# Fitting a minibinder to a heptose phosphate adenylyltransferase

A site that mixes exposed backbone, charged side chains and hydrophobic patches poses a chemical problem: a binder must cover the nonpolar surface while replacing the water it strips from polar groups. Bacterial D-glycero-beta-D-manno-heptose 1-phosphate adenylyltransferase presented such a site to a helical minibinder of 93 residues.

Target sequence: MFEKWEPLIEIISKKQKGGDKIVFTNGCFDIIHVGHIRYLKRAKKLGDVLIVGINSDNSVRLLKGEGRPITPQEERAEILAGLEFVDYVTFFNELSPYKIIKAFKPDILVKGGDWSVETTIGKDIVEKRGGRVVIIPYVKGVSTSNIINKIKSSFLEE

Starting binder: MDKETKEYSKLFDFLGDNKPYIVFALAEYYKKKYKKSGSKEDRKMWRFFKKLLEYLELIHNIKMDEGISKEEEKEMFVKAMKRLVKELKNGEL

Modelled complex:
């Protein structure tokens, strides 16, 4: 994983000039589950190189409070970097991914679930260069919260 | 429950599933208005709704990652609104 963007920007620019399709997605990816795996595999299939931008601990904490994320951003990044279909991992401290999308200029920007292409932050950057935004449907019934609740229930049923 | 929590909870319920569309439209409206007027008030409103859309997208990403309840989603929205309104009142937008 890359703590700074500049070395990764150089690598990505070279690959893009060589004809590789660059796919970018961002997310929290706290406790990894099969929903994350399926989502990221589908994102990778859209192109040649998948970059994952991790939302910072500070951004998540602003909204979820002190108990989240459970896993620090450096550890989340290391776990993701171990996945076969994730080529590069980095992070951003801003509330939104606009600046990181502007820096990497991906060919394909991926969002999950029922979000809209029209309101996607970074759409203007990608489409101006001839790229596109893709929405990938969610895997139902799998989530970090479901895992946490199942663990809690096991302790309480004694 | 304080007055702000009640108000922003009602706003969350009122906007429903159209929150991103409505907020995006308001951000675009004030962007265009500011380009014509040059006024500080129009710029502040543009930046307010732009940042609210950023919060909505982050909340969505957390929701997709964690599978949170509607109650948790509302709580995050209320937190975002309180932070934004405080920034607006303090002239930080």
């Amino acid at each position: 994983m890359f703590e700074k963007w500049e070395p990764l920007i150089e690598i990505i620019s070279k690959k893009q000039k060589g004809g590789d399709k660059i796919v970018f997605t961002n997310g929290c990816f706290d406790i990894i589950h099969v929903g994350h795996i399926r989502y990221l595999k589908r994102a990778k299939k859209l192109g040649d190189v998948l970059i994952v931008g991790i939302n910072s601990d500070n951004s998540v904490r602003l909204l979820k409070g002190e108990g989240r994320p459970i896993t620090p951003q450096e550890e989340r990044a290391e776990i993701l970097a171990g996945l076969e279909f994730v080529d590069y991992v980095t992070f951003f401290n801003e509330l939104s991914p606009y600046k990181i999308i502007k820096a990497f200029k991906p060919d394909i920007l991926v969002k999950g679930g029922d979000w809209s292409v029209e309101t996607t932050i970074g759409k203007d950057i990608v489409e101006k260069r001839g790229g596109r935004v893709v929405i990938i449907p969610y895997v139902k019934g799998v989530s970090t919260s479901n895992i946490i609740n199942k663990i809690k229930s096991s302790f309480l049923e004694e | 429950m304080d007055k702000e929590t009640k108000e922003y909870s009602k706003l969350f319920d009122f906007l429903g599933d159209n929150k991103p569309y409505i907020v995006f439209a308001l951000a675009e409206y004030y962007k265009k208005k500011y380009k014509k007027s040059g006024s500080k008030e129009d710029r502040k409103m543009w930046r307010f709704f732009k940042k609210l859309l950023e919060y909505l997208e982050l909340i969505h990403n957390i929701k997709m990652d964690e599978g949170i309840s509607k109650e948790e989603e509302k709580e995050m929205f209320v937190k975002a609104m309180k932070r934004l309104v405080k920034e607006l009142k303090n002239g930080e937008l």

None of these binders was made or assayed; all structures and outcomes were computed. Each variant was built from, and compared with, the best design so far, called the incumbent.

## 1. P20K

Binder Pro20, in helix 2, rested against target Trp115 and Thr119. The prediction for P20K was that binding went down. Lysine kept both contacts and hydrogen-bonded to the Thr119 backbone, but binder Glu54 lost its packing against target Ile121, and binder Glu57 its hydrogen bond to that residue. A long, charged side chain may have disturbed the neighboring interface. The starting design remained the incumbent.

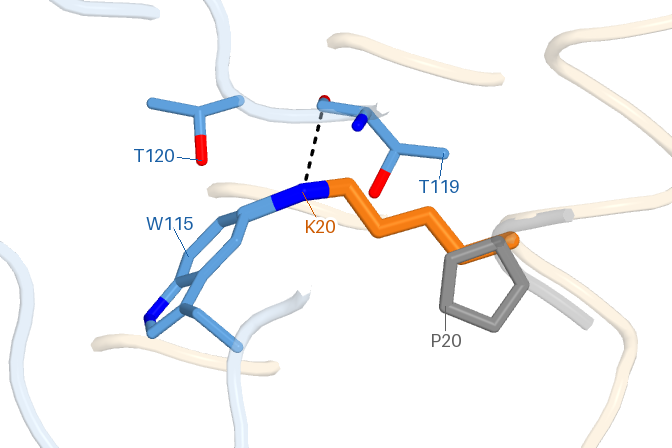
P20K, with the old side chain gray, the new one orange, and target Trp115, Thr119 and Thr120 blue. These views use one predicted model apiece and draw its polar contacts as dashes; the text counts only contacts that most of the models share.

## 2. Y21L

Next along the binder, Tyr21 touched target Ser116 and Thr119 and hydrogen-bonded to the serine. The Y21L variant was predicted to bind about equally well. Leucine retained only the Thr119 contact, suggesting that the serine interaction contributed little; an exposed hydrogen bond often merely replaces one to water. Tyrosine stayed.

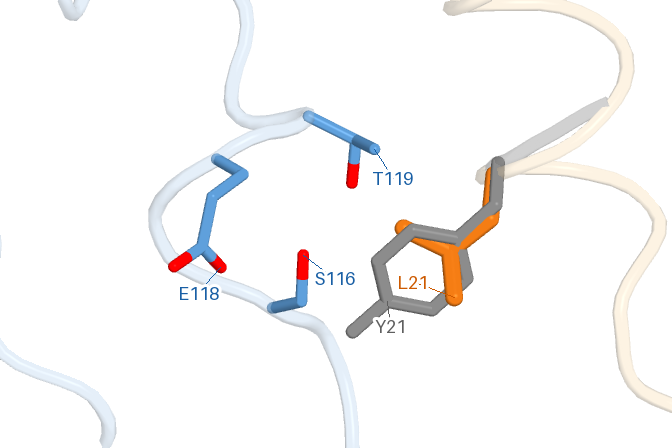
Y21L beside target Ser116, Glu118 and Thr119.

## 3. H60Y

Binder His60, in helix 3, lay against target Trp115 and hydrogen-bonded to the Gly112 backbone. The H60Y variant showed reduced binding in the model and was set aside. Tyrosine made additional contacts, including hydrogen bonds to target Asp114 and the Trp115 backbone, so the contacts did not explain the loss. The larger ring may have been costly to fit against this loop.

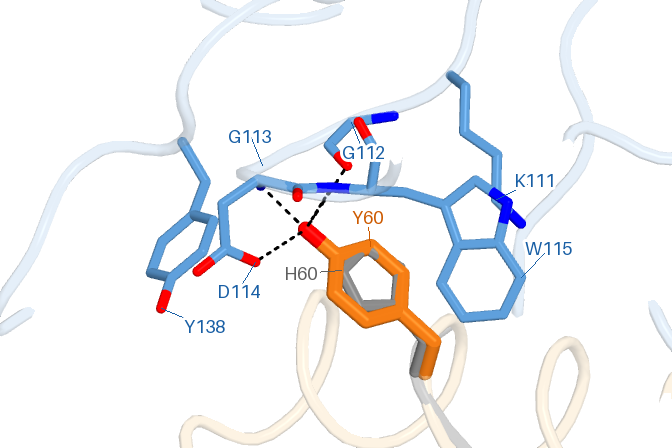
H60Y with the target segment from Lys111 to Trp115, and Tyr138.

## 4. E66F

Binder Glu66, in helix 3, formed salt bridges with target Lys64 and Arg68, although it also sat near the like-charged Asp30. Introduced into the binder, E66F compromised the predicted affinity. Phenylalanine packed against all three and kept the main-chain hydrogen bonds to target Ser143 and Ser145. Packing apparently could not replace charge pairing, and glutamate was retained.

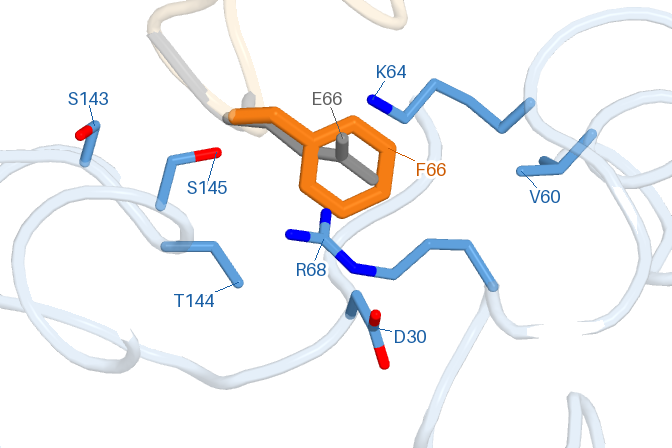
E66F among target Asp30, Val60, Lys64, Arg68 and Ser143 to Ser145.

## 5. E72R

From helix 4, binder Glu72 also formed a salt bridge with target Lys64. In predicted binding, E72R underperformed the incumbent and was dropped. Arginine only grazed the lysine. Reversing the charge probably exchanged an attraction for a repulsion.

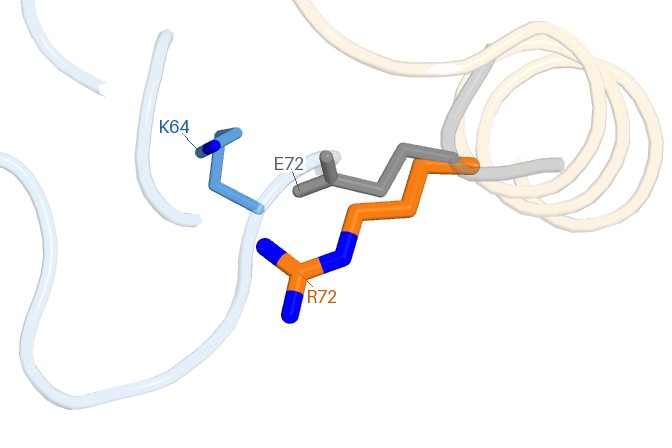
E72R beside target Lys64.

## 6. R83I

Binder Arg83, farther along helix 4, leaned on target Leu62. The computed consequence of R83I was strengthened binding, and this variant became the incumbent. Isoleucine touched the same leucine. A compact hydrocarbon side chain plausibly suited this nonpolar partner better than a flexible, charged one.

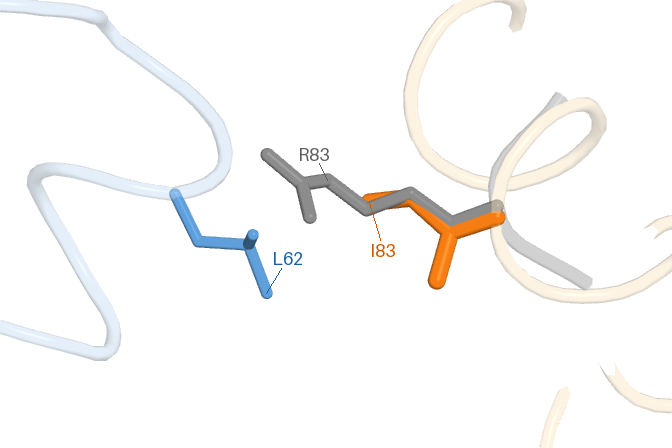
R83I beside target Leu62.

## 7. P20A

Alanine replaced binder Pro20 where it met target Trp115 and Thr119. The call for P20A was that predicted binding stayed flat. Alanine reached both partners, so the proline ring seemed dispensable when another small side chain took its place. The incumbent was unchanged.

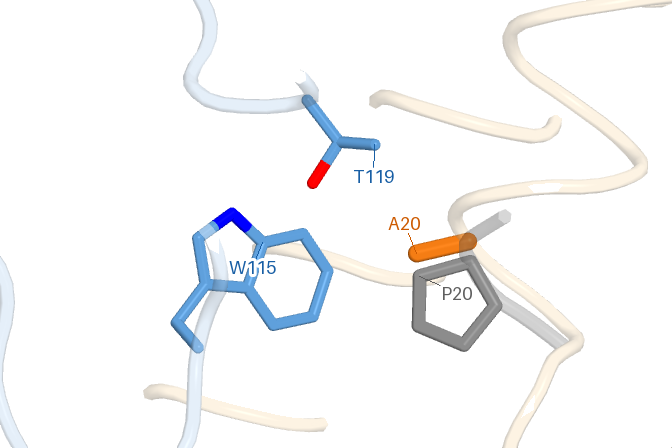
P20A with target Trp115 and Thr119.

## 8. M64Q

In the incumbent, Met64 of helix 3 lay across target Gly112, Gly113 and Tyr138. The M64Q variant was expected to bind about as well. Glutamine kept the Gly113 and Tyr138 contacts, suggesting that a polar side chain of similar length could cover this surface. Methionine was kept.

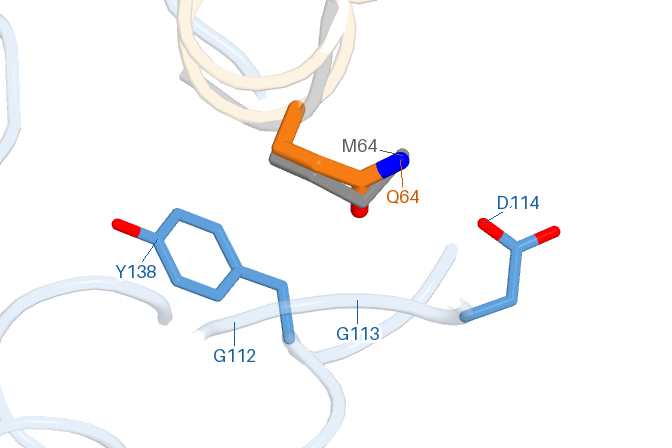
M64Q near target Gly112, Gly113, Asp114 and Tyr138.

## 9. I62E

Binder Ile62, in helix 3, nestled against target Leu63 and Lys64. The I62E variant showed greatly reduced predicted binding and was discarded. Glutamate left both partners and touched target Val60 instead, forming no salt bridge with the lysine. The likely costs were lost hydrophobic packing and a partly dehydrated carboxylate. A nearby opposite charge does not guarantee an ion pair.

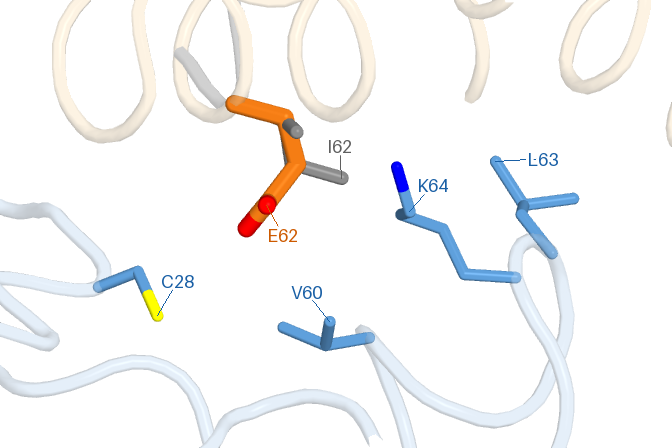
I62E with target Cys28, Val60, Leu63 and Lys64.

## 10. P20A+D42Y+I68V

Three binder residues changed together. Pro20 touched target Trp115 and Thr119, Asp42 in helix 3 had no persistent target contact, and the loop residue Ile68 merely brushed target Lys64. Introduced together, P20A+D42Y+I68V improved the computed affinity, and all three were carried forward.

Each new residue behaved much like its predecessor. Elsewhere, binder Glu66 gained packing against target Arg68, while binder Asp65 approached the like-charged target Asp30. These shifts offered no clear explanation. P20A alone had been neutral, which pointed toward the other substitutions or the combination, but none could be credited individually.

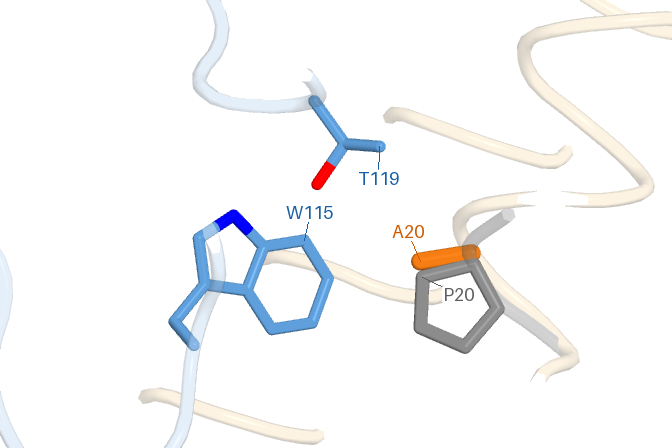
The P20A substitution of this variant, with target Trp115 and Thr119.

## 11. L58G

Binder Leu58, in helix 3, covered target Ser59 and Leu63. In modelled binding, L58G fell far below the incumbent. Glycine scarcely reached target Leu95, binder Lys51 and Glu54 lost that same leucine, and binder Tyr55 lost target Leu63. Removing the side chain probably loosened the whole hydrophobic patch, and glycine may also have destabilized the helix. Leucine stayed.

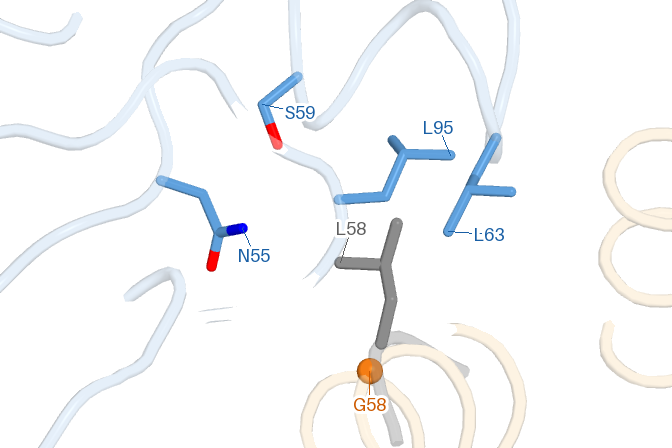
L58G among target Asn55, Ser59, Leu63 and Leu95.

## 12. D65E

Binder Asp65, in helix 3, hydrogen-bonded to target His36 and the backbone of Phe29 and Asp30, close to the Asp30 carboxylate. The predicted consequence of D65E was stronger binding, making this variant the incumbent.

Glutamate kept the His36 bond, engaged the backbone of target Cys28 and Phe29, and added packing against Gly27, His36 and Tyr138. The close approach to the Asp30 charge disappeared. An extra methylene apparently let the carboxylate accept backbone hydrogen bonds with a snugger fit and less repulsion.

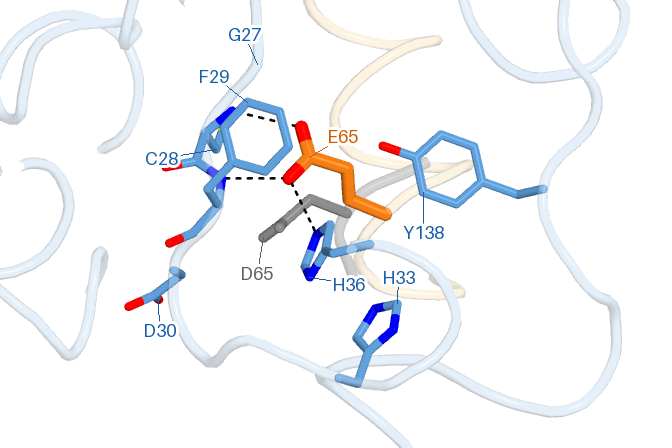
D65E with target Gly27 to Asp30, His33, His36 and Tyr138.

## 13. E65A

Alanine next replaced binder Glu65, which had bonded to target Cys28, Phe29 and His36. For E65A, predicted binding was sharply down. Alanine kept only a main-chain bond to target His33 and contact with Tyr138. Binder Glu66 now bonded to the backbone of target Phe29 and Asp30, giving up its salt bridges to Lys64 and Arg68. The vacated loop seemed to recruit the nearest carboxylate at the expense of the adjacent site. Glu65 was retained.

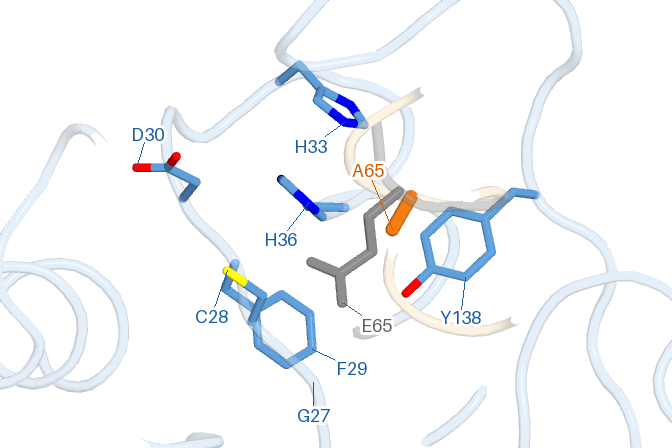
E65A with target Gly27 to Asp30, His33, His36 and Tyr138.

## 14. L58A

Binder Leu58, the partner of target Ser59 and Leu63, was shortened to alanine. The L58A variant was predicted to bind less well and was not adopted. Alanine touched only target Leu95, which binder Lys51 and Glu54 again lost. The penalty was milder than with glycine, consistent with a methyl group supporting the helix while still lacking the bulk of leucine.

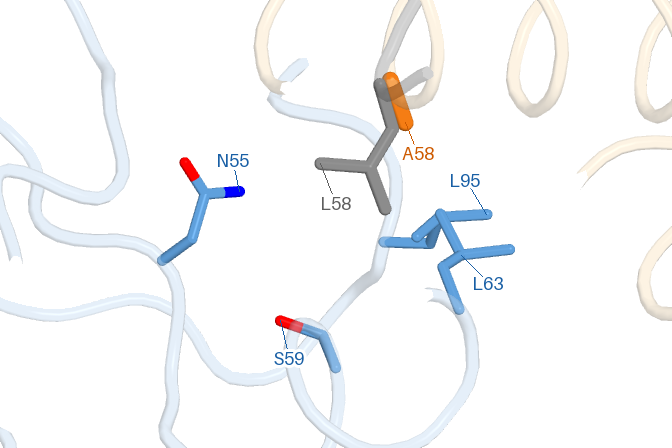
L58A among target Asn55, Ser59, Leu63 and Leu95.

## 15. E66N

Binder Glu66 still paired with target Lys64 and Arg68. The E66N variant showed much reduced binding in the calculation. Asparagine hydrogen-bonded to target Arg68 and Thr144 and preserved the main-chain bonds, but could form neither salt bridge. Both an aromatic and a polar replacement had now fallen short, implying that the position needed negative charge, perhaps with the reach of glutamate. The incumbent stood.

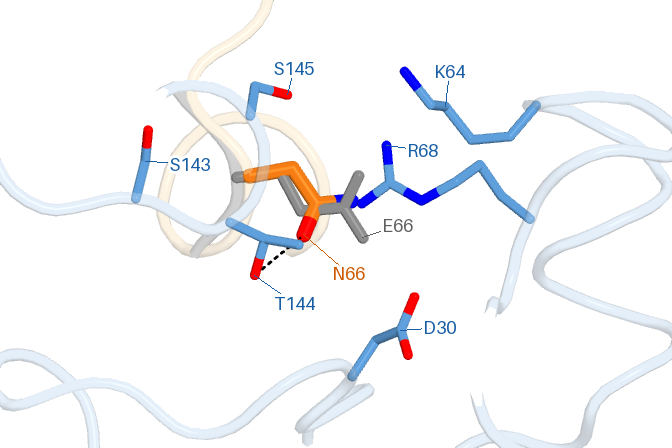
E66N among target Asp30, Lys64, Arg68 and Ser143 to Ser145.

## 16. E54M

Binder Glu54, in helix 3, contacted target Leu95, Ser96 and Ile121 and hydrogen-bonded to the serine. With E54M introduced, the expected affinity was conserved. Methionine touched the same residues without the hydrogen bond. Either that bond mattered little or nonpolar packing made up for it. Glutamate remained.

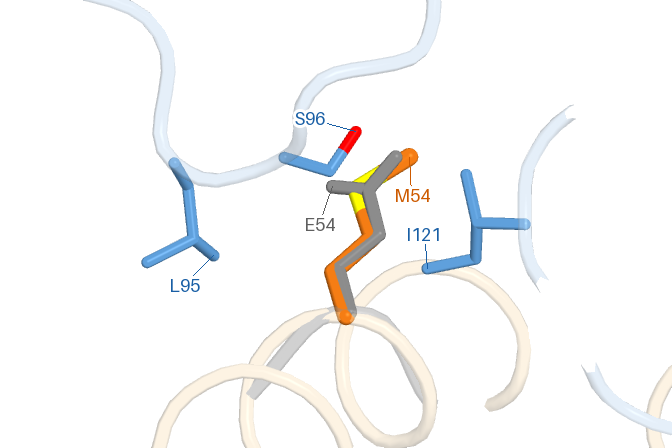
E54M beside target Leu95, Ser96 and Ile121.

## 17. A20R

Binder Ala20 sat against target Trp115 and Thr119. In predicted affinity, A20R trailed the incumbent, so alanine stayed. Arginine kept only the Trp115 contact, and binder Glu65 lost its main-chain bond to target Thr144. As with lysine, a long cationic side chain here appeared to unsettle contacts elsewhere.

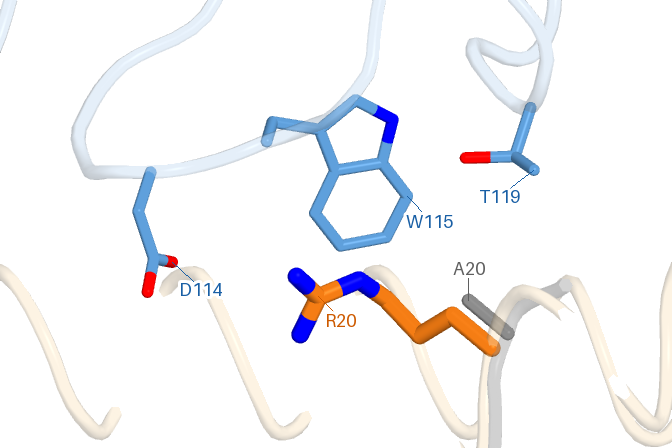
A20R near target Asp114, Trp115 and Thr119.

## 18. K79G

Binder Lys79, in helix 4, touched target Leu63 and hydrogen-bonded to its backbone. The modelled consequence of K79G was preserved binding. Glycine made no lasting target contact, but binder Ile59 now met Leu63, possibly compensating. The substitution was not carried forward.

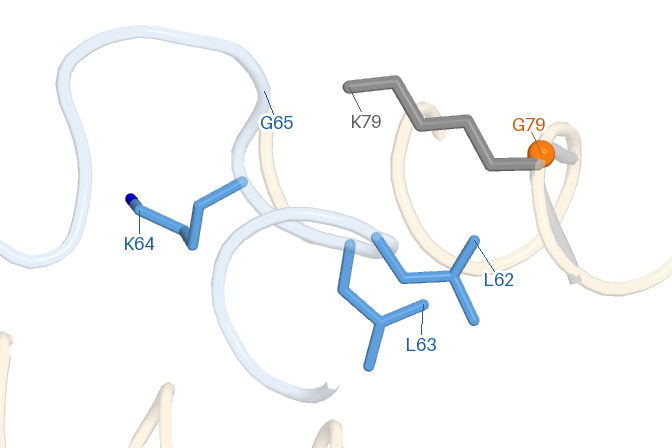
K79G with target Leu62, Leu63, Lys64 and Gly65.

## The resulting design

The best design was variant 12, which carried P20A+D42Y+D65E+I68V+R83I. It was predicted to bind far better than the starting design, and its interface was modelled with confidence.

Final binder: MDKETKEYSKLFDFLGDNKAYIVFALAEYYKKKYKKSGSKEYRKMWRFFKKLLEYLELIHNIKMEEGVSKEEEKEMFVKAMKILVKELKNGEL

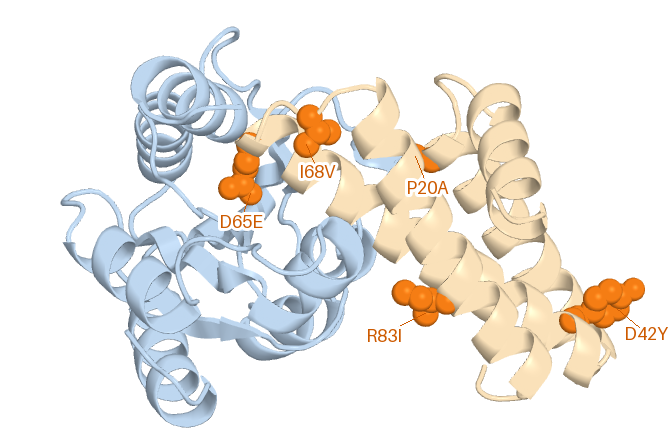
The final complex, with the target pale blue, the binder pale orange, and side chains that differ from the start as orange spheres.

## What the target asked of a binder

The predictions favored acidic side chains at three binder positions. Glu65 engaged the backbone of target Cys28 and Phe29 together with His36, and was preferred to aspartate and greatly to alanine. Binder Glu66 paired with target Lys64 and Arg68, and binder Glu72 with the same lysine.

They also favored substantial aliphatic side chains against the target helix bearing Leu62 and Leu63, supplied by binder Leu58, Ile62 and Ile83. Near target Trp115, they preferred alanine or proline at binder position 20, and histidine over tyrosine at 60. Binder positions 21, 54, 64 and 79 each tolerated the one replacement tried.

The changes to avoid, by these predictions, were removing or reversing the negative charge at binder positions 65, 66 and 72, truncating Leu58, placing a carboxylate at 62, and putting a long cation at 20.